User: The target is an ABM domain-containing protein from Hyphomicrobiales, possibly a single domain of it: MQSKVIELVSFSLKPSADPGAFLSDNAAVEAFCRGQEGFVSRRLSRDDNGGWVDCVEWESMEAAQAAAKAIGKAEGVGPWLAAIDMDGLAMRHLTVQAAL

The starting binder is a nanobody: QVQLQESGGGLVQPGGSLRLSCAASGDKIHIWSWGWYRQAPGHQRELVAVKVLGAIPIYTESVKGRFTISRDNARKMVYLQMNSLKPEDTAVYYCNADVLAEVGGKDEFYDYWGQGTQVTVSS

The two are predicted to dock like this:
């Protein structure tokens, strides 16, 4: 049995980006995730200061890595990713050690 | 327009080492992922290694433990350290990048490839 993996991405949007449009464009990312082998769940969250966290659970490290490689070429995700301030973006893949 | 330039290929004896480098040029670009691929005569191009942002790299099974991909975001560079080289590693090695770039006032993701660098492992 492979260990589940959390993909944790933190970022801010570009100053010119509209958060409403960003959330609308998110539908393409939802479609991408649902089509990826090993997708479990996703929570896209924001704080009061314009910080965002995209937290995705995958069945395996291999699934998480394949998805991270593939998303840049996925249909329709370009506008969503382009709204992100990439200079401050951080991505981590974390192997789940305990769960309830 | 992004351009990728590989370097560091050459002829080496079995058991030897080489370090490949690839530089990306271009303004207002962010490199999402770097990849190294290789193609031997009569074979399809195959993935060797991929590094997506800060995530753990992906390697094809035949190179695990021998090859290491690393990236330098400030210099827009990717490297492939190849140790314990075998004749089966002989191929043209291609640098690949998936890049967020501004083209015509639009930010989009583009897939770029270098021209390749020859690696030959023989006695």
């Amino acid at each position: 049995m492979q260990s589940k993996v959390i993909e944790l991405v933190s970022f801010s949007l570009k100053p010119s980006a509209d958060p409403g449009a960003f959330l609308s464009d998110n539908a393409a990312v939802e479609a991408f995730c649902r089509g990826q082998e090993g997708f479990v769940s996703r929570r896209l969250s924001r704080d009061d200061n314009g910080g965002w966290v995209d937290c995705v659970e995958w069945e395996s490290m291999e699934a998480a890595q394949a998805a991270a490689k593939a998303i840049g070429k996925a249909e329709g995700v370009g506008p969503w990713l382009a709204a992100i301030d990439m200079d401050g973006l951080a991505m981590r893949h974390l192997t789940v050690q305990a769960a309830l | 327009q992004v351009q990728l330039q590989e370097s560091g290929g050459g002829l080496v004896q079995p058991g030897g080492s080489l370090r490949l480098s690839c530089a990306a040029s271009g303004d207002k670009i962010h490199i999402w992922s770097w990849g190294w691929y290789r193609q031997a005569p009569g074979h399809q191009r195959e993935l060797v290694a991929v590094k997506v942002l800060g995530a753990i790299p992906i390697y094809t099974e035949s190179v695990k433990g021998r090859f290491t991909i690393s990236r330098d975001n400030a210099r827009k560079m990717v490297y492939l350290q190849m140790n314990s080289l075998k004749p089966e590693d002989t191929a043209v090695y291609y640098c690949n990048a998936d890049v967020l770039a501004e083209v015509g006032g639009k930010d989009e993701f583009y897939d770029y490839w270098g021209q390749g660098t020859q690696v030959t492992v023989s006695s």

Where do they meet?

Expert: Numbering each chain sequentially, the binder's CDR2 lies along the target's helical Gln65, Ala68 and Lys69 and reaches strand residue Met91. Trp32 in CDR1 sits among target Ile71, Leu81, Met86 and Met91, while CDR3 meets target Leu81, Ala82, Met86, Lys14 and Lys73. All structures and outcomes here are computed predictions, untested by experiment.

User: Binder Gly54 in CDR2 grazes target Met91. What happens to binding with Gly54Val?

Expert: Binding probably deteriorates. Valine rests against Met91, but binder Trp32 loses that contact and binder Pro57 loses its backbone hydrogen bond to target Gln65. The loop may need glycine's flexibility.

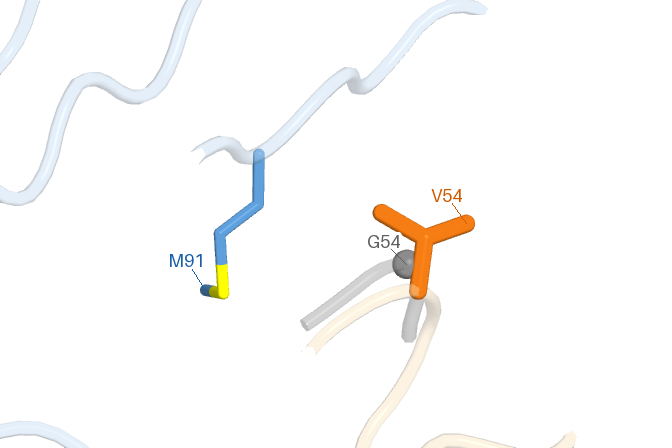
Gly54Val beside Met91, with the old side chain gray, the new one orange and target residues blue. Here and below, any dashes link polar atoms that lie close in one sampled model; the text goes by what most predictions agree on, which may be fewer bonds.

User: Leu100 in CDR3 touches target Ala82 and Met86. Is binding lost with Leu100Phe?

Expert: No, a gain is predicted, and this becomes the baseline. The ring contacts target Leu81 and Met86, plausibly filling that hydrophobic patch better. Binder Ser33 and Asp98 also gain a hydrogen bond and a salt bridge, respectively, to target Lys69.

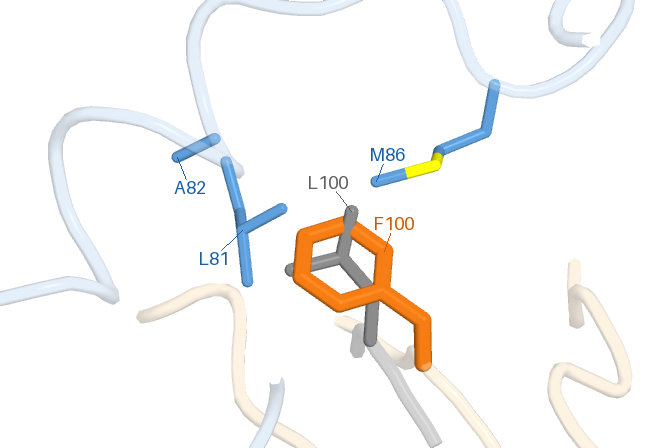
Leu100Phe with target Leu81, Ala82 and Met86.

User: Binder Trp32 hydrogen-bonds to target Ala68's backbone and touches Ile71 and Met86, while binder Ile56 and Pro57 bond through their backbones to target Gln65. Can a design with Trp32Met, Ile56His and Pro57Asn out-bind the baseline?

Expert: No, it is predicted to fall far short, with no reliable placement on the target. Losing the indole or proline's rigidity could matter, but the changes can't be separated.

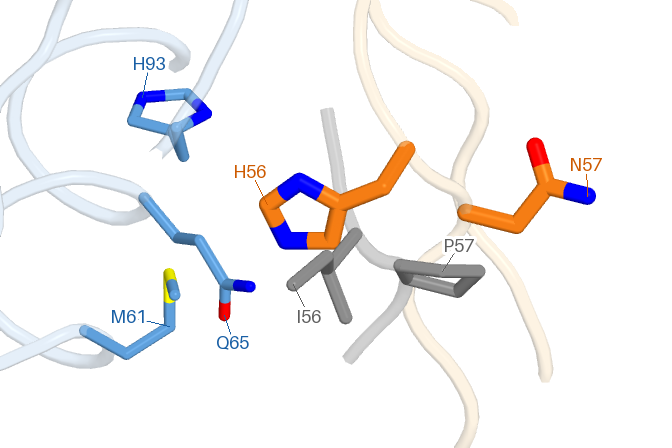
Ile56His and Pro57Asn with target Met61, Gln65 and His93.

User: Binder Ser33 bonds to target Lys69, and Phe100 contacts target Leu81 and Met86. What do Ser33Val and Phe100Trp do together?

Expert: Binding probably weakens. Tryptophan adds target Ala82, but valine cannot hydrogen-bond to Lys69, and binder Asp98 loses its salt bridge there. The polar losses may outweigh the extra packing.

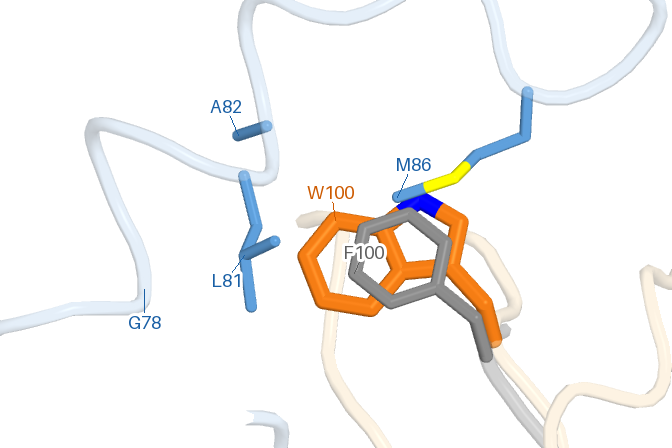
Phe100Trp with target Gly78, Leu81, Ala82 and Met86.

User: Binder Trp32 and Ile56 still bond to target Ala68 and Gln65, and Asp107 in CDR3 pairs with target Lys14 and touches Ala82. Is binding lost with Trp32Leu, Ile56Gln and Asp107Trp?

Expert: Yes, it is expected to decline. Gln56 keeps the backbone bond, but Leu32 only brushes target Met86, and Trp107 keeps Ala82 without the salt bridge. Either loss could contribute.

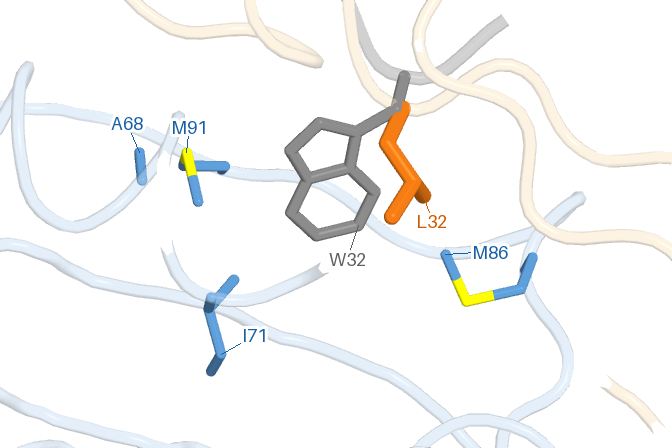
Trp32Leu with target Ala68, Ile71, Met86 and Met91.

User: Besides Asp107 at target Lys14, CDR3 has Phe109 against target Gly72 and Lys73, and Asp111 just reaching Lys73. Can Asp107Asn, Phe109Tyr and Asp111Glu beat the baseline?

Expert: Yes, in the prediction they can, and all are carried forward. Asn107 hydrogen-bonds to target Lys14 and the backbones of Leu81, Ala82 and Ile84. Unlike aspartate, its amide can donate to backbone carbonyls. Tyr109 keeps the ring's contacts, the longer Glu111 forms a salt bridge with Lys73, and binder Glu102 now pairs with Lys14. No single change can claim the credit.

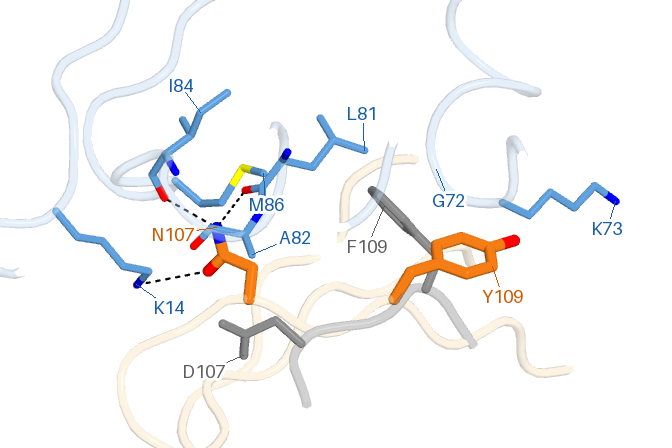
Asp107Asn and Phe109Tyr with target Lys14, Gly72, Lys73, Leu81, Ala82, Ile84 and Met86.

User: Binder Phe100 spans target Leu81 and Met86. What happens with Phe100Val?

Expert: Binding probably drops. Valine keeps only Met86. Like the original leucine, it misses Leu81, suggesting that the ring's reach matters.

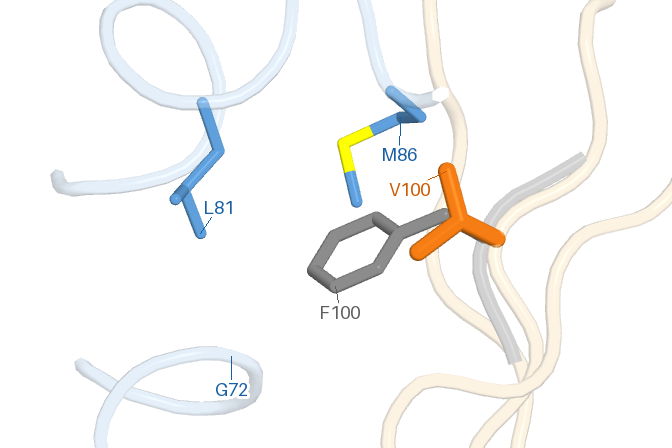
Phe100Val with target Gly72, Leu81 and Met86.

User: Val52 in CDR2 sits against target Ala68 and Lys69, and Gly105 in CDR3 skims target Lys14 and Ser16. Is binding lost with Val52Pro and Gly105Ile?

Expert: Yes, a steep decline is predicted. Neither new residue holds a contact, and binder Leu53 leaves target Met91. Both changes restrict the backbone and may distort their loops.

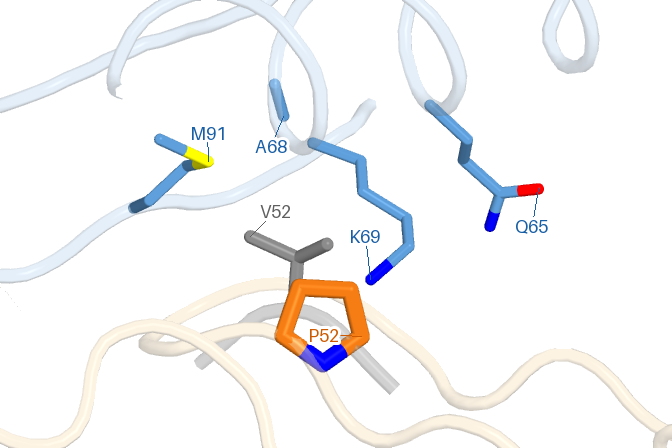
Val52Pro with target Gln65, Ala68, Lys69 and Met91.

User: Binder Gly54 still grazes target Met91. Can Gly54Phe out-bind the baseline?

Expert: No, it is predicted to fall short. The ring finds no lasting partner, and binder Asn107 loses a bond to target Ala82's backbone. As with valine, a side chain seems to suit this loop position poorly.

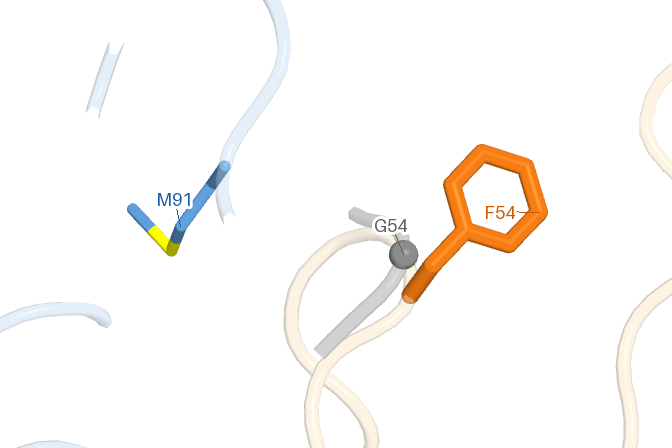
Gly54Phe beside target Met91.

User: Binder Gly105 lies near target Lys14, Asn107 bonds to Lys14 and the backbone around Ala82, and Tyr109 covers target Gly72 and Lys73. What happens with Gly105Tyr, Asn107Tyr and Tyr109Asp?

Expert: Binding probably deteriorates sharply. The binder shifts, Tyr107 ends up against target Lys73, and the other new residues hold no contact. Dismantling asparagine's hydrogen bonds is one plausible cause.

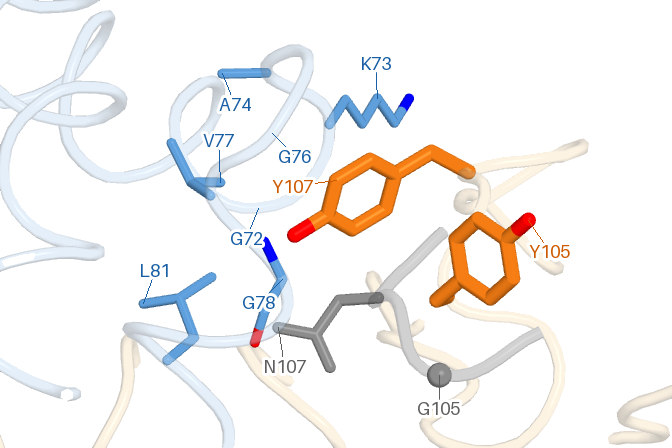
Asn107Tyr and Gly105Tyr near target Gly72, Lys73, Gly78 and Leu81, with the old binder overlaid on the new pose.

User: Binder Ser33 bonds to target Lys69, Ile58 in CDR2 touches target Gln65, and Tyr109 covers Gly72 and Lys73. Is binding lost with Ser33Ala, Ile58Glu and Tyr109Phe?

Expert: Yes, heavily, according to the prediction. Glu58 still meets Gln65, but Ala33 loses Lys69, Phe109 keeps only Gly72, and binder Trp32 leaves target Leu89 and Met91. The missing hydroxyls may matter, though neither is tested alone.

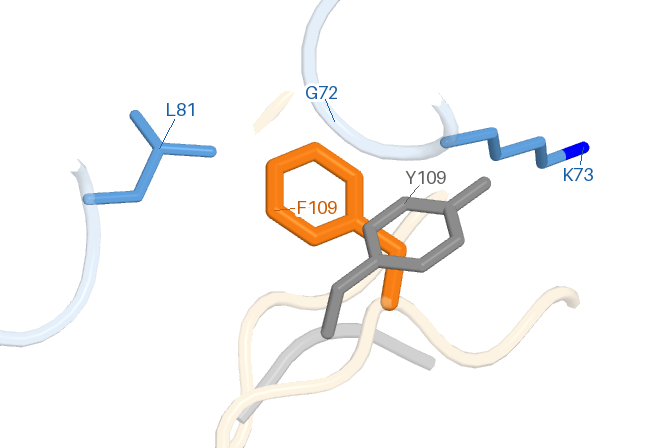
Tyr109Phe with target Gly72, Lys73 and Leu81.

User: His30 in CDR1 touches target Met86 and bonds to its backbone. With binder Ser33 at target Lys69 and Tyr109 at Gly72 and Lys73, can His30Lys, Ser33Arg and Tyr109Ser beat the baseline?

Expert: No, the design is expected to fall far short, and its position on the target is uncertain. Added positive charge near the target's lysines may be unfavorable, as may losing the rings.

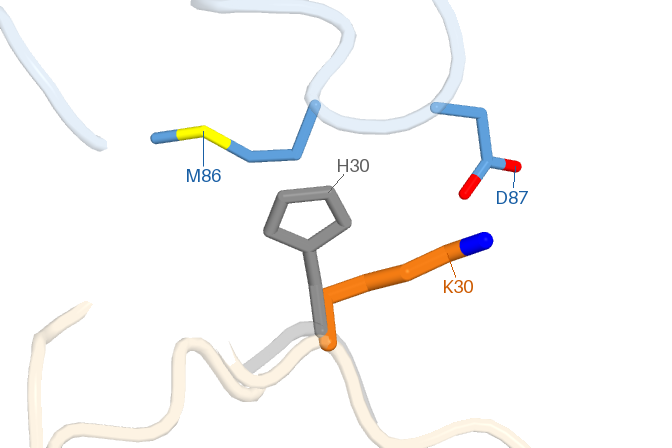
His30Lys with target Met86 and Asp87, overlaid on the earlier design's pose.

User: Leu53 in CDR2 touches target Met91, Asp98 in CDR3 pairs with target Lys69, and Gly105 skims Lys14 and Ser16. What happens with Leu53Thr, Asp98Glu and Gly105Ser?

Expert: Binding probably worsens greatly. Thr53 moves to target Met86, Glu98 loses the salt bridge, and Ser105 holds no contact. Binder Trp32 also loses target Ala68, Leu89 and Met91, suggesting that these modest substitutions together unsettle the central packing.

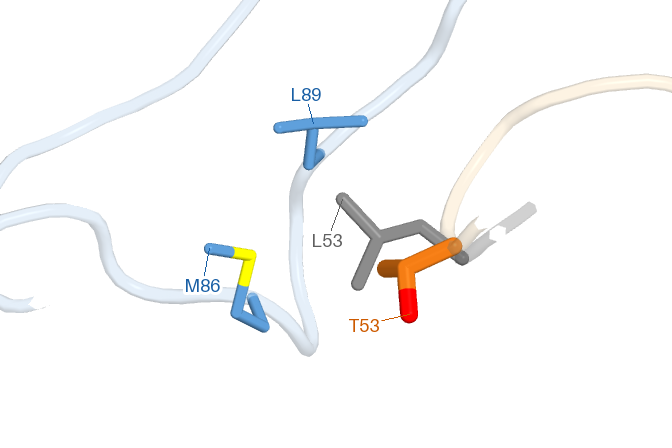
Leu53Thr with target Met86 and Leu89, the old binder overlaid on the new pose.

User: Binder Val52 rests on target Ala68 and Lys69, and Leu53 on Met91. Is binding lost with Val52Ile and Leu53Trp?

Expert: No, it is predicted to improve, making this the baseline. Ile52 keeps valine's partners, and Trp53 trades Met91 for a hydrogen bond to target Leu89's backbone. That bond and fuller packing may both help, although binder Asn107 gives up some contact.

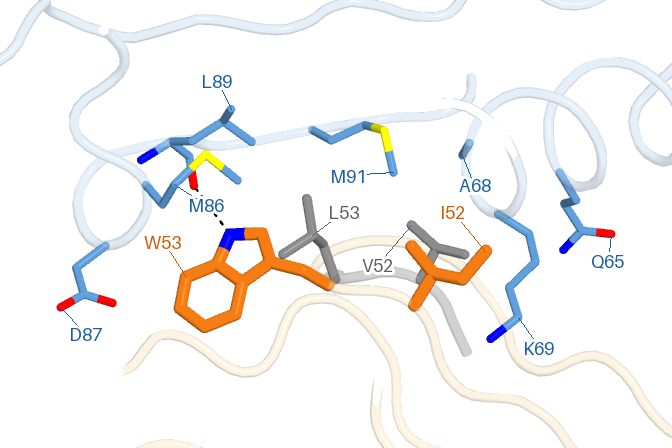
Val52Ile and Leu53Trp with target Gln65, Ala68, Lys69, Met86, Leu89 and Met91.

User: Binder Ser33 bonds to target Lys69, Gly54 grazes Met91, and Glu111 pairs with Lys73. Can Ser33Asn, Gly54Arg and Glu111Asp out-bind the baseline?

Expert: No, they are predicted to fall far short. Asn33 keeps the Lys69 bond, but Arg54 hardly engages Met91, the shorter Asp111 misses Lys73, and binder Trp53 loses its bond to target Leu89. Replacing Gly54 may again disturb CDR2.

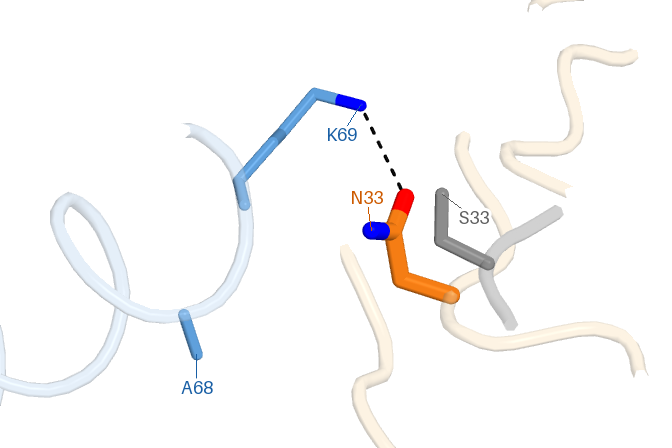
Ser33Asn with target Ala68 and Lys69.

User: Binder Ile52 lies on target Ala68 and Lys69, and Gly105 skims Lys14, Ser16 and Ala82. What happens with Ile52Val and Gly105Trp?

Expert: Binding probably deteriorates markedly. Val52 makes only glancing contact. Trp105 bonds through its backbone to target Lys14, but binder Glu102 loses its salt bridge there, and binder Asn107 its backbone bond with target Ala82. Since valine serves in earlier baselines, bulk at 105 is a suspect, though unproven.

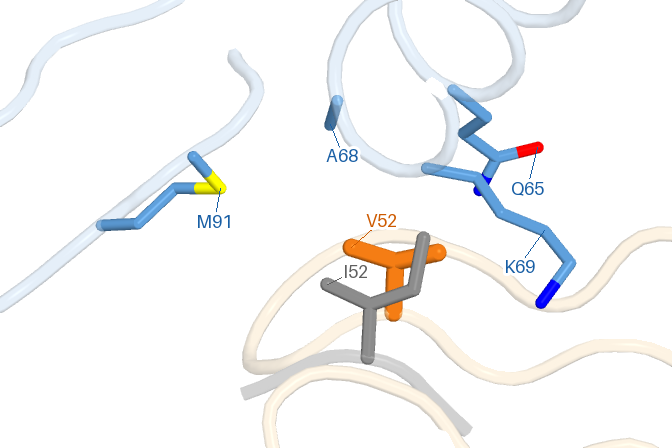
Ile52Val with target Gln65, Ala68, Lys69 and Met91.

User: Val99 in CDR3 has no lasting contact with the target. Is binding lost with Val99Ile?

Expert: No, it is predicted to be preserved at about the same level, and the baseline stays. Isoleucine makes no lasting contact either, which probably explains the tie.

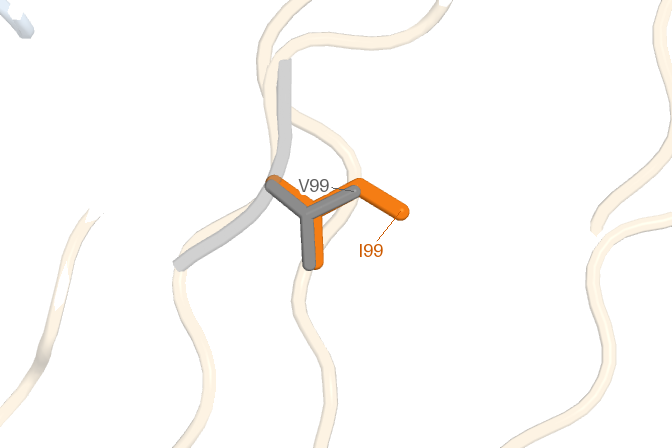
Val99Ile, with no target residue close enough to draw.

User: Which design comes out best?

Expert: The one carrying Val52Ile, Leu53Trp, Leu100Phe, Asp107Asn, Phe109Tyr and Asp111Glu, predicted to bind far better than the start, with a confidently modelled interface: QVQLQESGGGLVQPGGSLRLSCAASGDKIHIWSWGWYRQAPGHQRELVAVKIWGAIPIYTESVKGRFTISRDNARKMVYLQMNSLKPEDTAVYYCNADVFAEVGGKNEYYEYWGQGTQVTVSS

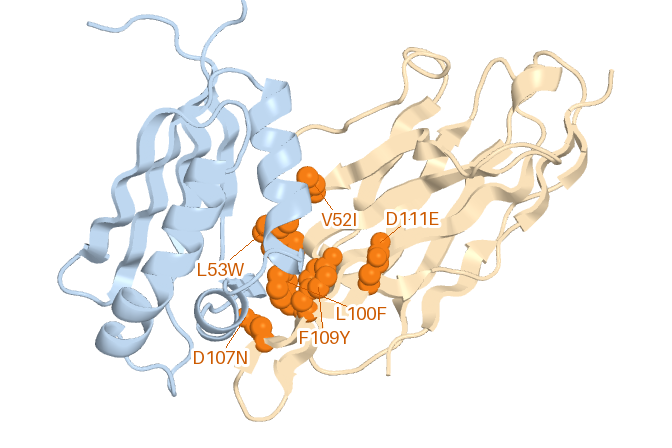
The final complex, target pale blue and binder pale orange, with side chains that differ from the start as orange spheres.

User: What does this target want from a binder?

Expert: The predictions favor aromatic side chains on its hydrophobic patch: binder Trp32 against target Met86, Leu89 and Met91, and Phe100 across Leu81 and Met86. Along the helical surface, they favor binder Ile52 on target Ala68 and Lys69, and Tyr109 on Gly72 and Lys73.

They also favor hydrogen bonds to the target's backbone, from binder Trp32 to Ala68, Trp53 to Leu89, and Asn107 around Ala82. The target's lysines suit polar or acidic partners of the right length: binder Ser33 and Asp98 for Lys69, Glu102 for Lys14, and Glu111 for Lys73.

The predictions disfavor replacing binder Gly54 or shrinking Phe100. Designs that replace Trp32, Ser33 or Gly105 also fare worse, but always alongside other changes, so those cautions are less certain.